Side-chain swaps in an antibody against an LpdD-like protein

The target is an LpdD-like chaperone-like domain-containing protein from Bacillota: MYDLTIEKGRIKINLKAILIGKDLCIIISGGDSPHIGSVTLSIPRPSLSDFNKNSATTSILNLLGHKDDEAARYVSHTISSKLNKNVVVTCGIHVDNITVEEINMVMDILKELTNMLLSKLPHKYHQ

The starting binder is an antibody Fv: VH: QVQLVQSGAEVKKPGSSVKVSCKASGGTSTNYFISWVRQAPGQGLEYLGEVFMDSGAANYNKKFKGRVTITADKSTSTAYMELSSLRSEDTAVYYCARGPSPDNPDEEDKLYWGQGTMVTVSS VL: DVVMTQSPLSLPVTLGQPASISCRSSQSLLIGDEDNMLNWFQQRPGQSPRRLIYKGSNRASGVPDRFSGSGSGTDFTLKISRVEAEDVGVYYCMQDIEPSWTFGQGTKLEIK

In silico complex, binder last:
């Protein structure tokens, strides 16, 4: 199991990744009072604009807010398209009275966590 | 042509601290880990922890948590390892190693090592 | 913690003969029925470690084909088909299935 955490200011986000055969199950949690807000499934496919590049098709199940769905979609789509694998993301990030600067920080942390995970995964997951 | 260059040898007294640097050159990405490993004279390899160069996020071997601090300066591509409350058992060669970056998919089999830094703890 | 156990710890070999080093882990290193998160390193006298094998059986770039890795799950083997003088050094197995690496004790290969 991969277990990655980034904290910046009052924003602390954890990412856990479990391999299920060739597929990935990812849990993202963070903030003051985390609860599940979104679940995504990304299935890899060739890019419609460049057949030699990978993309993904992402389905979203929202429970609560719009920020969890944006976060979950980014992580699952990025990893699925880069690794050519099915990826499930469960996301629950909640920060009381979040500012615009802090929303941008959450997205920056998620980009960093994604790159950290990709740096640790085996070679065939990068093809 | 990634190269890792470490700071020079150190002689320290028990109870003091040491900070070893590891400068990476020859690449443009900061999306990689620098890991720290030590080797006591005549002994095997022991992992201390790691830092992600872009974020400065660090992970530590629980054996050393509380005594080791690993940091990153991405503007200079330099990682640092600081070990406090030194004991004679901390006498070792300290190595840094750079892992692969997702920004360069041809790097999966790459693990670049620094030249090592001898730290001697004697009274 | 994942405990890595190597045998033998000392391996004297005649030039041109094969060598074999065993590594056993306390937990399975197999991810998803596919990849073994097991590495083999060579450390020549006075040098930094060098990765020979990753994912149990893949040779790193620039490693001679006389080196091979095999095994799965908890039991792994490094083989050298014909030992050369430059192969003198200490060999380590290492797991990277968890964030905190653990190494075997090392196997010192020497020429008789």
């Amino acid at each position: 199991m991969y277990d990655l955490t980034i904290e910046k200011g009052r924003i602390k986000i954890n990412l856990k990744a479990i391999l299920i055969g060739k597929d990935l199950c990812i849990i993202i949690s963070g903030g003051d009072s985390p609860h599940i807000g979104s679940v995504t499934l990304s299935i890899p496919r060739p890019s419609l604009s460049d057949f030699n590049k990978n993309s993904a098709t992402t389905s979203i199940l929202n429970l609560l807010g719009h920020k969890d769905d944006e976060a979950a979609r980014y992580v699952s789509h990025t990893i699925s398209s880069k690794l050519n694998k099915n990826v499930v993301v469960t996301c629950g990030i909640h920060v009381d009275n979040i500012t615009v600067e802090e929303i941008n920080m959450v997205m920056d942390i998620l980009k960093e966590l994604t790159n950290m995970l990709l740096s640790k995964l085996p070679h065939k997951y990068h093809q | 042509q990634v190269q890792l260059v470490q700071s020079g040898a150190e002689v320290k007294k028990p109870g003091s601290s040491v900070k070893v640097s590891c400068k990476a050159s020859g690449g443009t990405s900061t999306n990689y880990f620098i890991s720290w490993v030590r080797q006591a004279p005549g002994q095997g390899l022991e992992y201390l922890g790691e830092v992600f160069m872009d974020s400065g996020a660090a992970n530590y071997n629980k054996k050393f948590k509380g005594r080791v601090t690993i940091t990153a300066d991405k503007s200079t591509s330099t990682a640092y390892m600081e070990l406090s409350s030194l004991r004679s058992e901390d006498t070792a060669v300290y190595y840094c190693a750079r892992g692969p970056s997702p920004d360069n998919p041809d790097e999966e089999d790459k693990l670049y090592w620094g030249q090592g830094t001898m730290v001697t703890v004697s009274s | 913690d994942v405990v890595m156990t190597q045998s033998p710890l000392s391996l004297p070999v005649t030039l041109g003969q094969p060598a074999s080093i065993s590594c056993r882990s306390s937990q399975s290193l197999l991810i998803g029925d596919e990849d073994n998160m097991l590495n083999w390193f060579q450390q020549r006298p006075g040098q930094s470690p060098r990765r020979l094998i990753y994912k149990g059986s893949n040779r790193a770039s620039g490693v001679p084909d006389r080196f091979s890795g095999s095994g799965s799950g908890t039991d792994f083997t490094l083989k050298i088909s014909r030992v050369e003088a430059e192969d003198v050094g200490v060999y380590y197995c290492m797991q990277d299935i968890e964030p905190s690496w653990t190494f075997g004790q090392g196997t010192k290969l020497e020429i008789k």

Binder residues carry H: for the heavy chain or L: for the light, numbered sequentially along each, and target residues have no prefix. The heavy chain meets a target helix around Glu112 to Lys120, while the light chain reaches Leu19, Lys22 and the loop around Pro122.

Each variant is compared with the reference, the best design so far, and a swap is carried forward only where stated. All structures and outcomes here are computed predictions, untested at the bench.

Problem: What is the verdict on leucine in place of H:Ser55?

Solution: Strongly detrimental, by prediction. This CDR-H2 serine rests against Glu112, and with leucine the complex cannot be modelled reliably. A bulky, greasy group probably suits that acidic neighbour poorly.

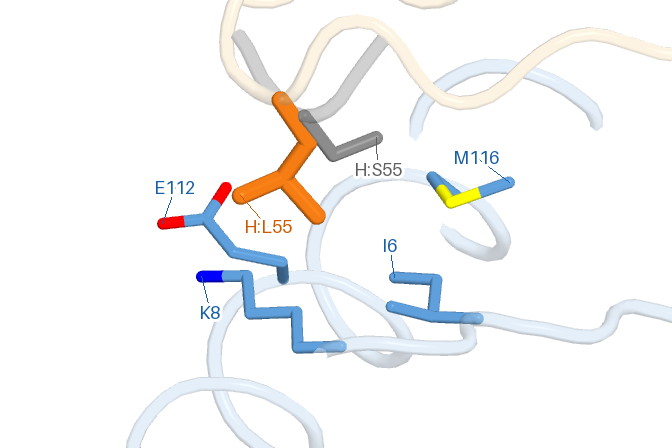
Leucine (orange) in place of H:Ser55 (gray), with target Ile6, Lys8, Glu112 and Met116 in blue. Throughout, dashed lines are the polar contacts of just the one model drawn; the text counts only contacts that most of the models share.

Problem: Would aspartate in place of L:Glu34 count as affinity maturation?

Solution: No, predicted affinity stays flat. The CDR-L1 glutamate forms salt bridges with Lys22 and Lys124, whereas the shorter aspartate holds no lasting contact. Those bridges seem to be worth little.

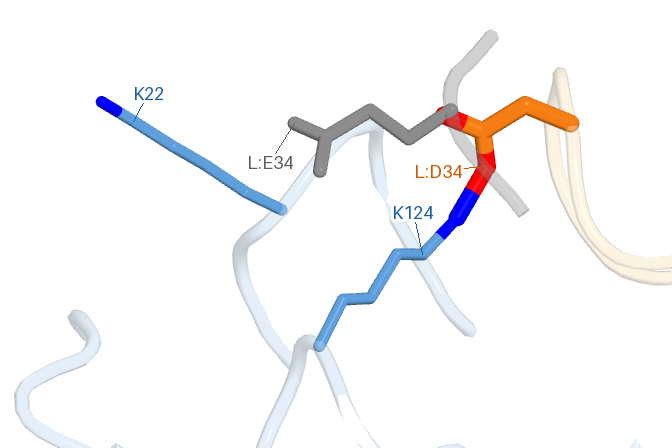
Aspartate in place of L:Glu34, with Lys22 and Lys124.

Problem: Does asparagine in place of L:Gly32 make a weaker binder?

Solution: Yes, a far weaker one is predicted. The CDR-L1 glycine only grazes Gly21, yet asparagine leaves the binder's placement uncertain. That faint contact does not explain the loss.

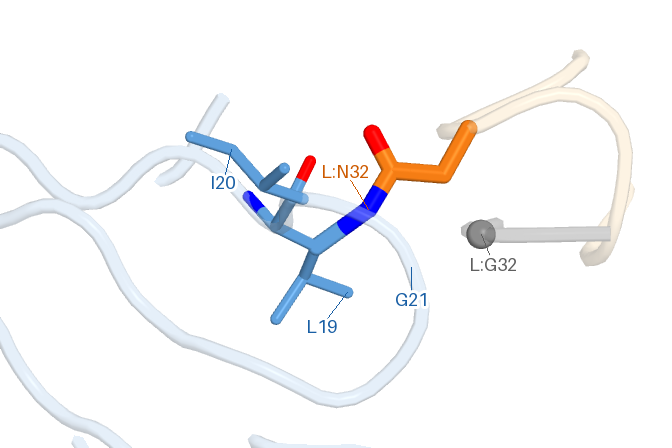
Asparagine in place of L:Gly32, with Leu19, Ile20 and Gly21.

Problem: Does isoleucine in place of H:Asp54 enhance affinity over the reference?

Solution: No, modelled affinity is greatly diminished. The CDR-H2 aspartate sits near Glu112, another negative charge. Isoleucine removes the like charge but yields no dependable complex, perhaps because it offers the glutamate no polar partner.

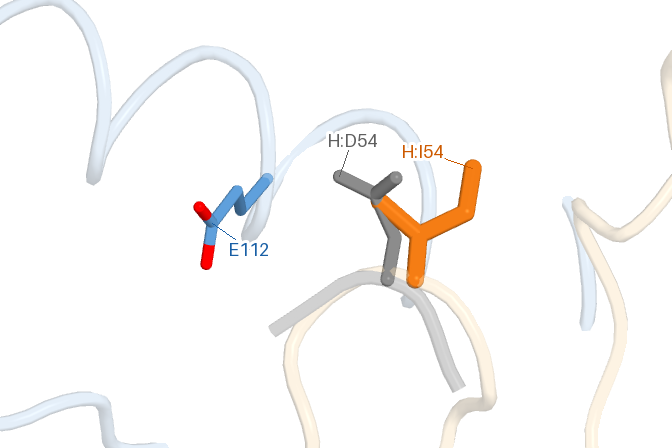
Isoleucine in place of H:Asp54, with Glu112.

Problem: Where does glycine in place of H:Ala57 land relative to the reference?

Solution: Far below it, as computed. The CDR-H2 alanine nestles against Met116, and the variant has no clear binding mode. Losing the methyl group may both cost that contact and loosen the loop.

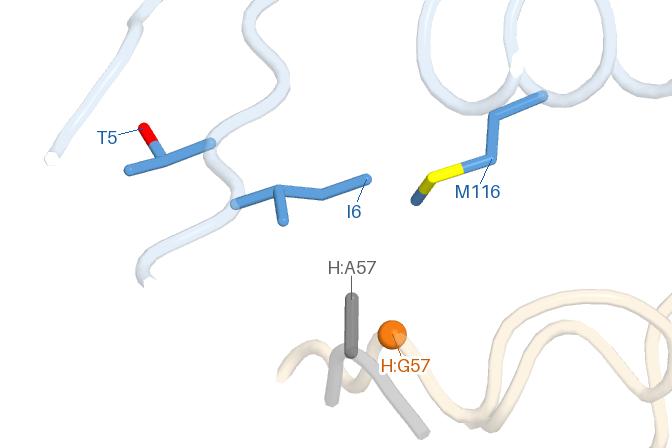
Glycine in place of H:Ala57, with Thr5, Ile6 and Met116.

Problem: Does isoleucine in place of H:Pro102 hurt binding?

Solution: Yes, it hurts predicted binding. This CDR-H3 proline lies against Asn115, Leu118 and Ser119, while the variant cannot be placed with confidence. The rigid ring plausibly shapes the loop to the helix.

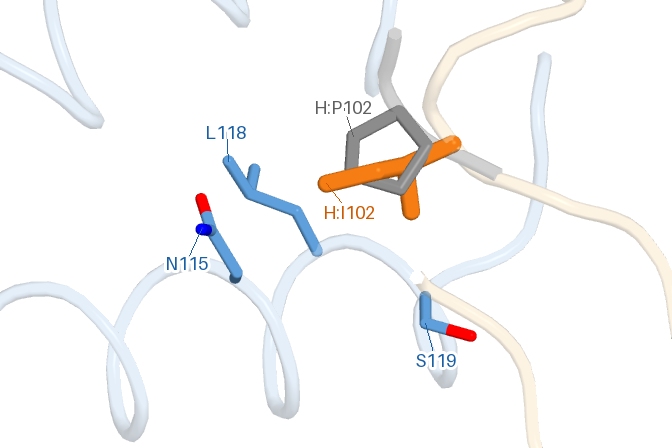
Isoleucine in place of H:Pro102, with Asn115, Leu118 and Ser119.

Problem: What is the verdict on serine in place of H:Asp54?

Solution: Strongly beneficial in the model, and this variant becomes the reference. A hydrogen bond to Glu112 replaces the like-charge pairing, and H:Ser55 gains contact with Ile6. Given how isoleucine fares, removing the charge seems insufficient without a small polar replacement.

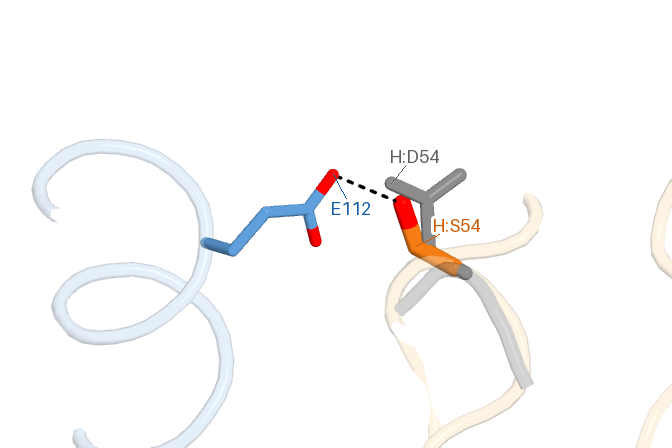
Serine in place of H:Asp54, with Glu112.

Problem: Would histidine in place of H:Ser54 mature affinity?

Solution: No, it erodes predicted affinity. Histidine leans on Glu112 without serine's hydrogen bond. Neighbouring H:Ser55 gains hydrogen bonds to Glu112 but leaves Ile6, a trade that apparently falls short.

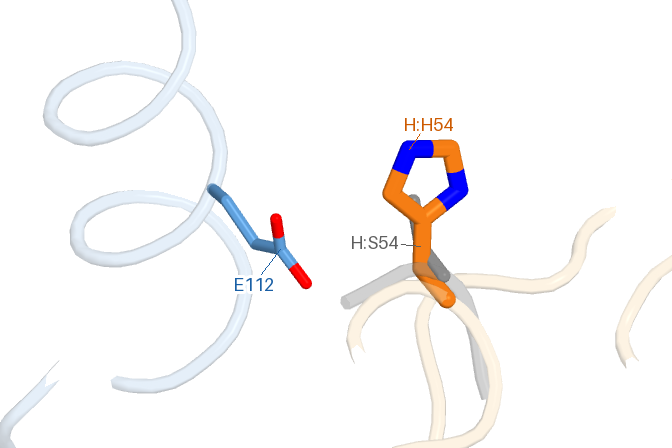
Histidine in place of H:Ser54, with Glu112.

Problem: Does threonine in place of H:Phe52 weaken the binder?

Solution: Yes, binding is expected to be much weaker. The CDR-H2 ring covers Asn115 and Met116, and threonine gives no trustworthy arrangement. It is probably too small to span that surface.

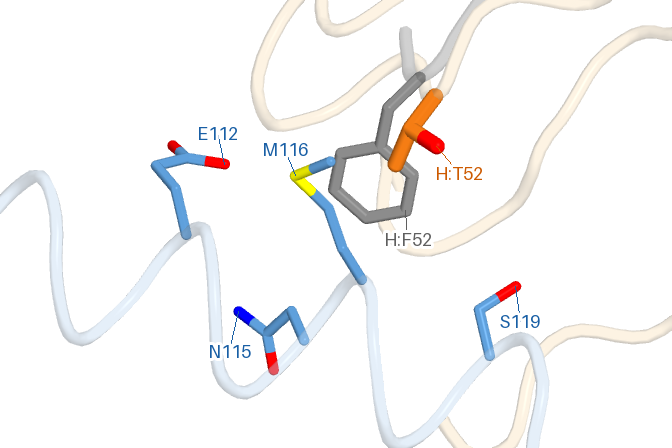
Threonine in place of H:Phe52, laid onto the reference pose, with Glu112, Asn115, Met116 and Ser119.

Problem: Does histidine in place of H:Pro100 enhance affinity?

Solution: No, computed affinity is comparable. In the reference, this CDR-H3 proline only brushes Ser119. Histidine makes a backbone hydrogen bond to it and touches His123, but H:Ser55 loses Ile6, possibly offsetting the gain.

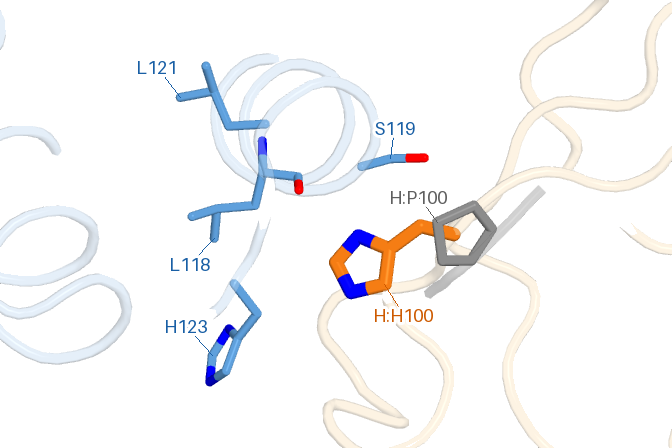
Histidine in place of H:Pro100, with Leu118, Ser119, Leu121 and His123.

Problem: Where does phenylalanine in place of L:Pro99 land against the reference?

Solution: Far above it by prediction, making this the new reference, with H:Ser54 retained. The CDR-L3 proline has no stable target contact, whereas phenylalanine settles against Tyr2, Leu4 and Lys120. Its ring likely fills a hydrophobic patch between strand and helix. Elsewhere, L:Ile31 trades Tyr2 for Pro122, L:Met37 also reaches Pro122, and L:Glu34 gains a salt bridge with Lys85.

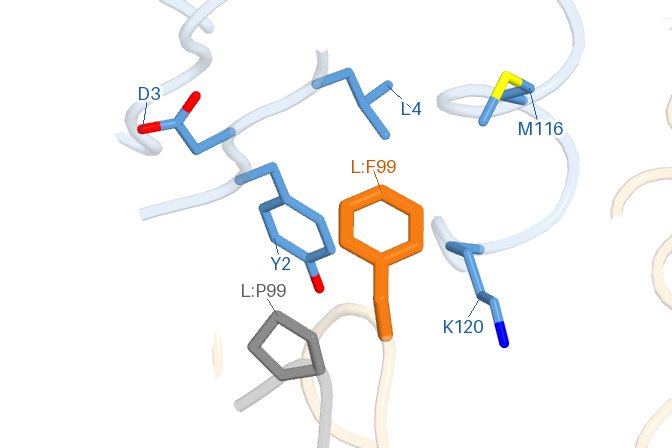
Phenylalanine in place of L:Pro99, with Tyr2, Leu4, Met116 and Lys120.

Problem: Does aspartate in place of H:Glu108 hurt binding?

Solution: No, modelled binding is essentially unchanged. Either acid at this CDR-H3 position touches His123 and hydrogen-bonds to its backbone. Aspartate adds another hydrogen bond to that histidine, without evident benefit.

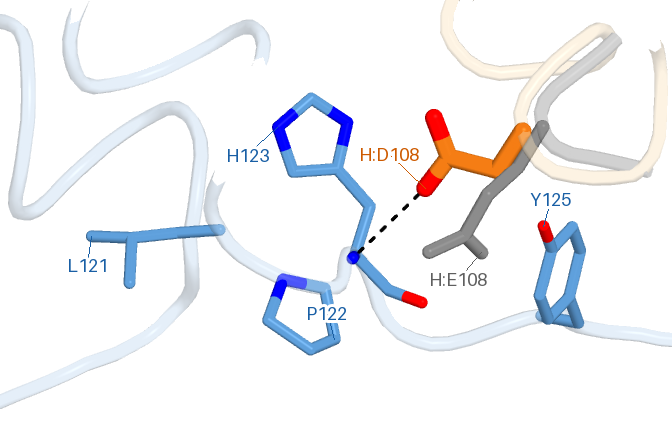
Aspartate in place of H:Glu108, with Pro122, His123 and Tyr125.

Problem: What is the verdict on glycine in place of L:Asp35?

Solution: Strongly detrimental, as computed. The CDR-L1 aspartate sits against Pro122, a contact glycine gives up. H:Asn31 also loses its hydrogen bond to Asn115, and H:Glu108 releases His123. New contacts from H:Pro105 to Tyr125 and L:Asp33 to Lys22 do not compensate. A looser loop may be shifting the whole interface.

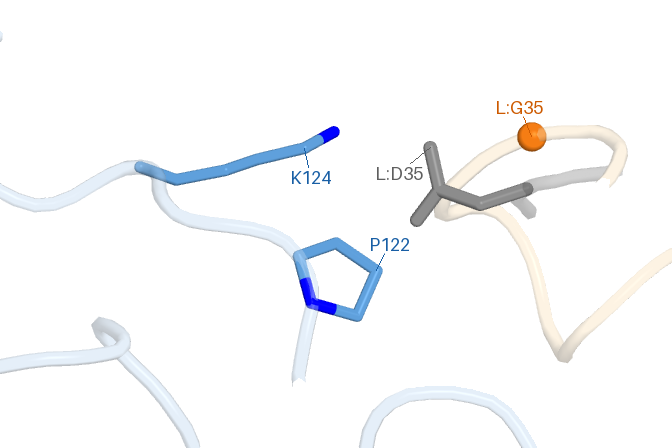
Glycine in place of L:Asp35, with Pro122 and Lys124.

Problem: Would isoleucine in place of H:Phe52 be an affinity-maturing swap?

Solution: No, it sharply erodes predicted affinity. As with threonine, no convincing complex emerges once the ring over Asn115 and Met116 is gone. Hydrophobicity alone seems no substitute for a broad, flat face.

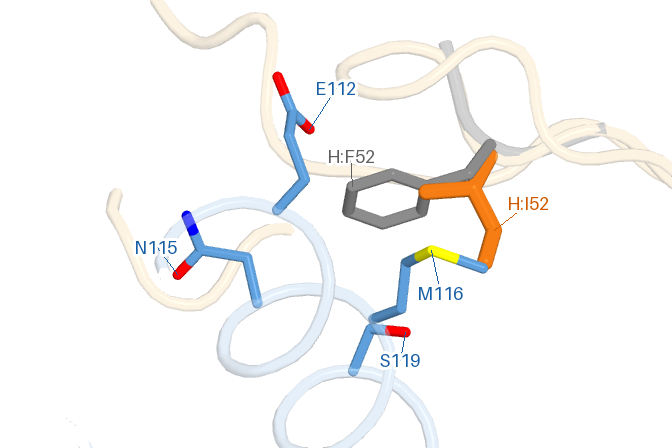
Isoleucine in place of H:Phe52, laid onto the reference pose, with Glu112, Asn115, Met116 and Ser119.

Problem: Does methionine in place of H:Ser55 make a weaker binder?

Solution: Yes, weaker in the model. Methionine keeps serine's packing and backbone hydrogen bond with Glu112, and also reaches Ile6, Lys8, Asp108 and Ile109. Farther off, L:Glu34 gains a salt bridge with Lys22, while L:Lys55 nears the like-charged Lys124. The contacts do not clearly explain the loss, though leucine's result also suggests that position 55 prefers something small.

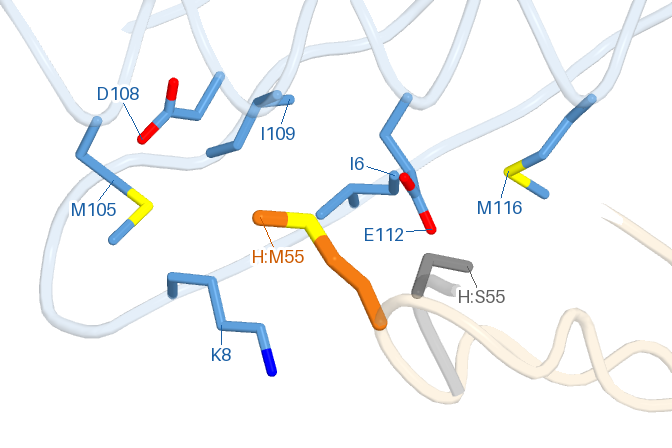
Methionine in place of H:Ser55, with Ile6, Lys8, Asp108, Ile109 and Glu112.

Problem: Does leucine in place of H:Phe33 enhance affinity over the reference?

Solution: No, expected affinity is greatly diminished. The CDR-H1 ring presses on Met116 and Lys120, and with leucine the binding geometry is unresolved. The smaller side chain probably cannot cover both.

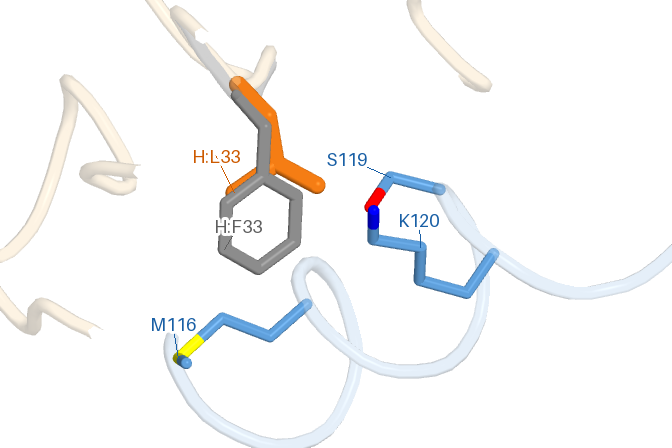
Leucine in place of H:Phe33, laid onto the reference pose, with Met116, Ser119 and Lys120.

Problem: Where does leucine in place of L:Gly32 land relative to the reference?

Solution: On par, by prediction. Glycine skims the target, while leucine lies against Leu19, Lys22, Leu24 and Lys85. L:Asp33 and H:Pro105 gain contacts too, but H:Glu108 loses its packing with His123 and L:Glu34 its packing with Lys22, so the changes may cancel. Why asparagine fares so much worse, on an earlier reference, remains unclear.

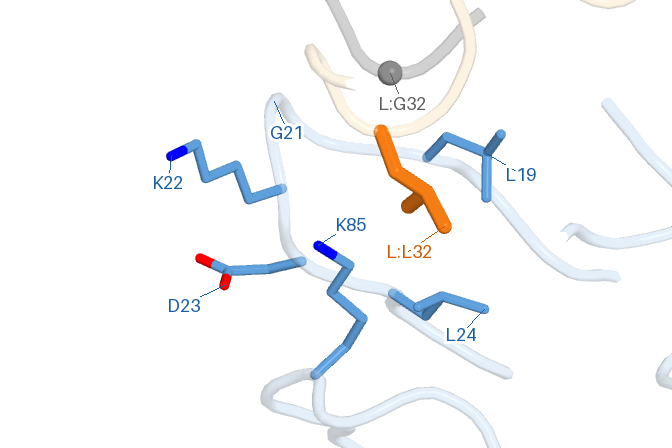
Leucine in place of L:Gly32, with Leu19, Lys22, Leu24 and Lys85.

The best design overall carries serine in place of H:Asp54 and phenylalanine in place of L:Pro99. It has a confidently modelled interface and is predicted to be far better than the start: VH: QVQLVQSGAEVKKPGSSVKVSCKASGGTSTNYFISWVRQAPGQGLEYLGEVFMSSGAANYNKKFKGRVTITADKSTSTAYMELSSLRSEDTAVYYCARGPSPDNPDEEDKLYWGQGTMVTVSS VL: DVVMTQSPLSLPVTLGQPASISCRSSQSLLIGDEDNMLNWFQQRPGQSPRRLIYKGSNRASGVPDRFSGSGSGTDFTLKISRVEAEDVGVYYCMQDIEFSWTFGQGTKLEIK

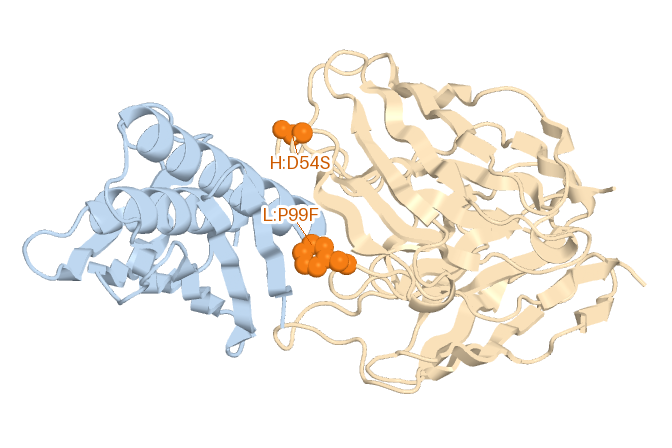
The final complex, with the target pale blue, the binder pale orange and the swapped side chains as orange spheres.

Along the target's helix, the predictions favor aromatic rings at H:Phe33 and H:Phe52, which join H:Ala57 around Met116, and the rigid H:Pro102 against Asn115, Leu118 and Ser119. Beside Glu112 they favor small hydrogen-bonding residues, H:Ser54 and H:Ser55. H:Asn31 bonds to Asn115 and H:Glu50 pairs with Lys120, though no swap tests either.

On the light chain, they favor the large hydrophobic ring of L:Phe99 against Tyr2, Leu4 and Lys120, and keeping L:Asp35 beside Pro122. Either acid is tolerated at L:34 and H:108.

They argue against negative charge or bulk at the serines facing Glu112, smaller side chains in place of the heavy-chain rings, and glycine at H:57 or L:35. Extra contacts alone are a poor guide, since several variants add them with no predicted gain.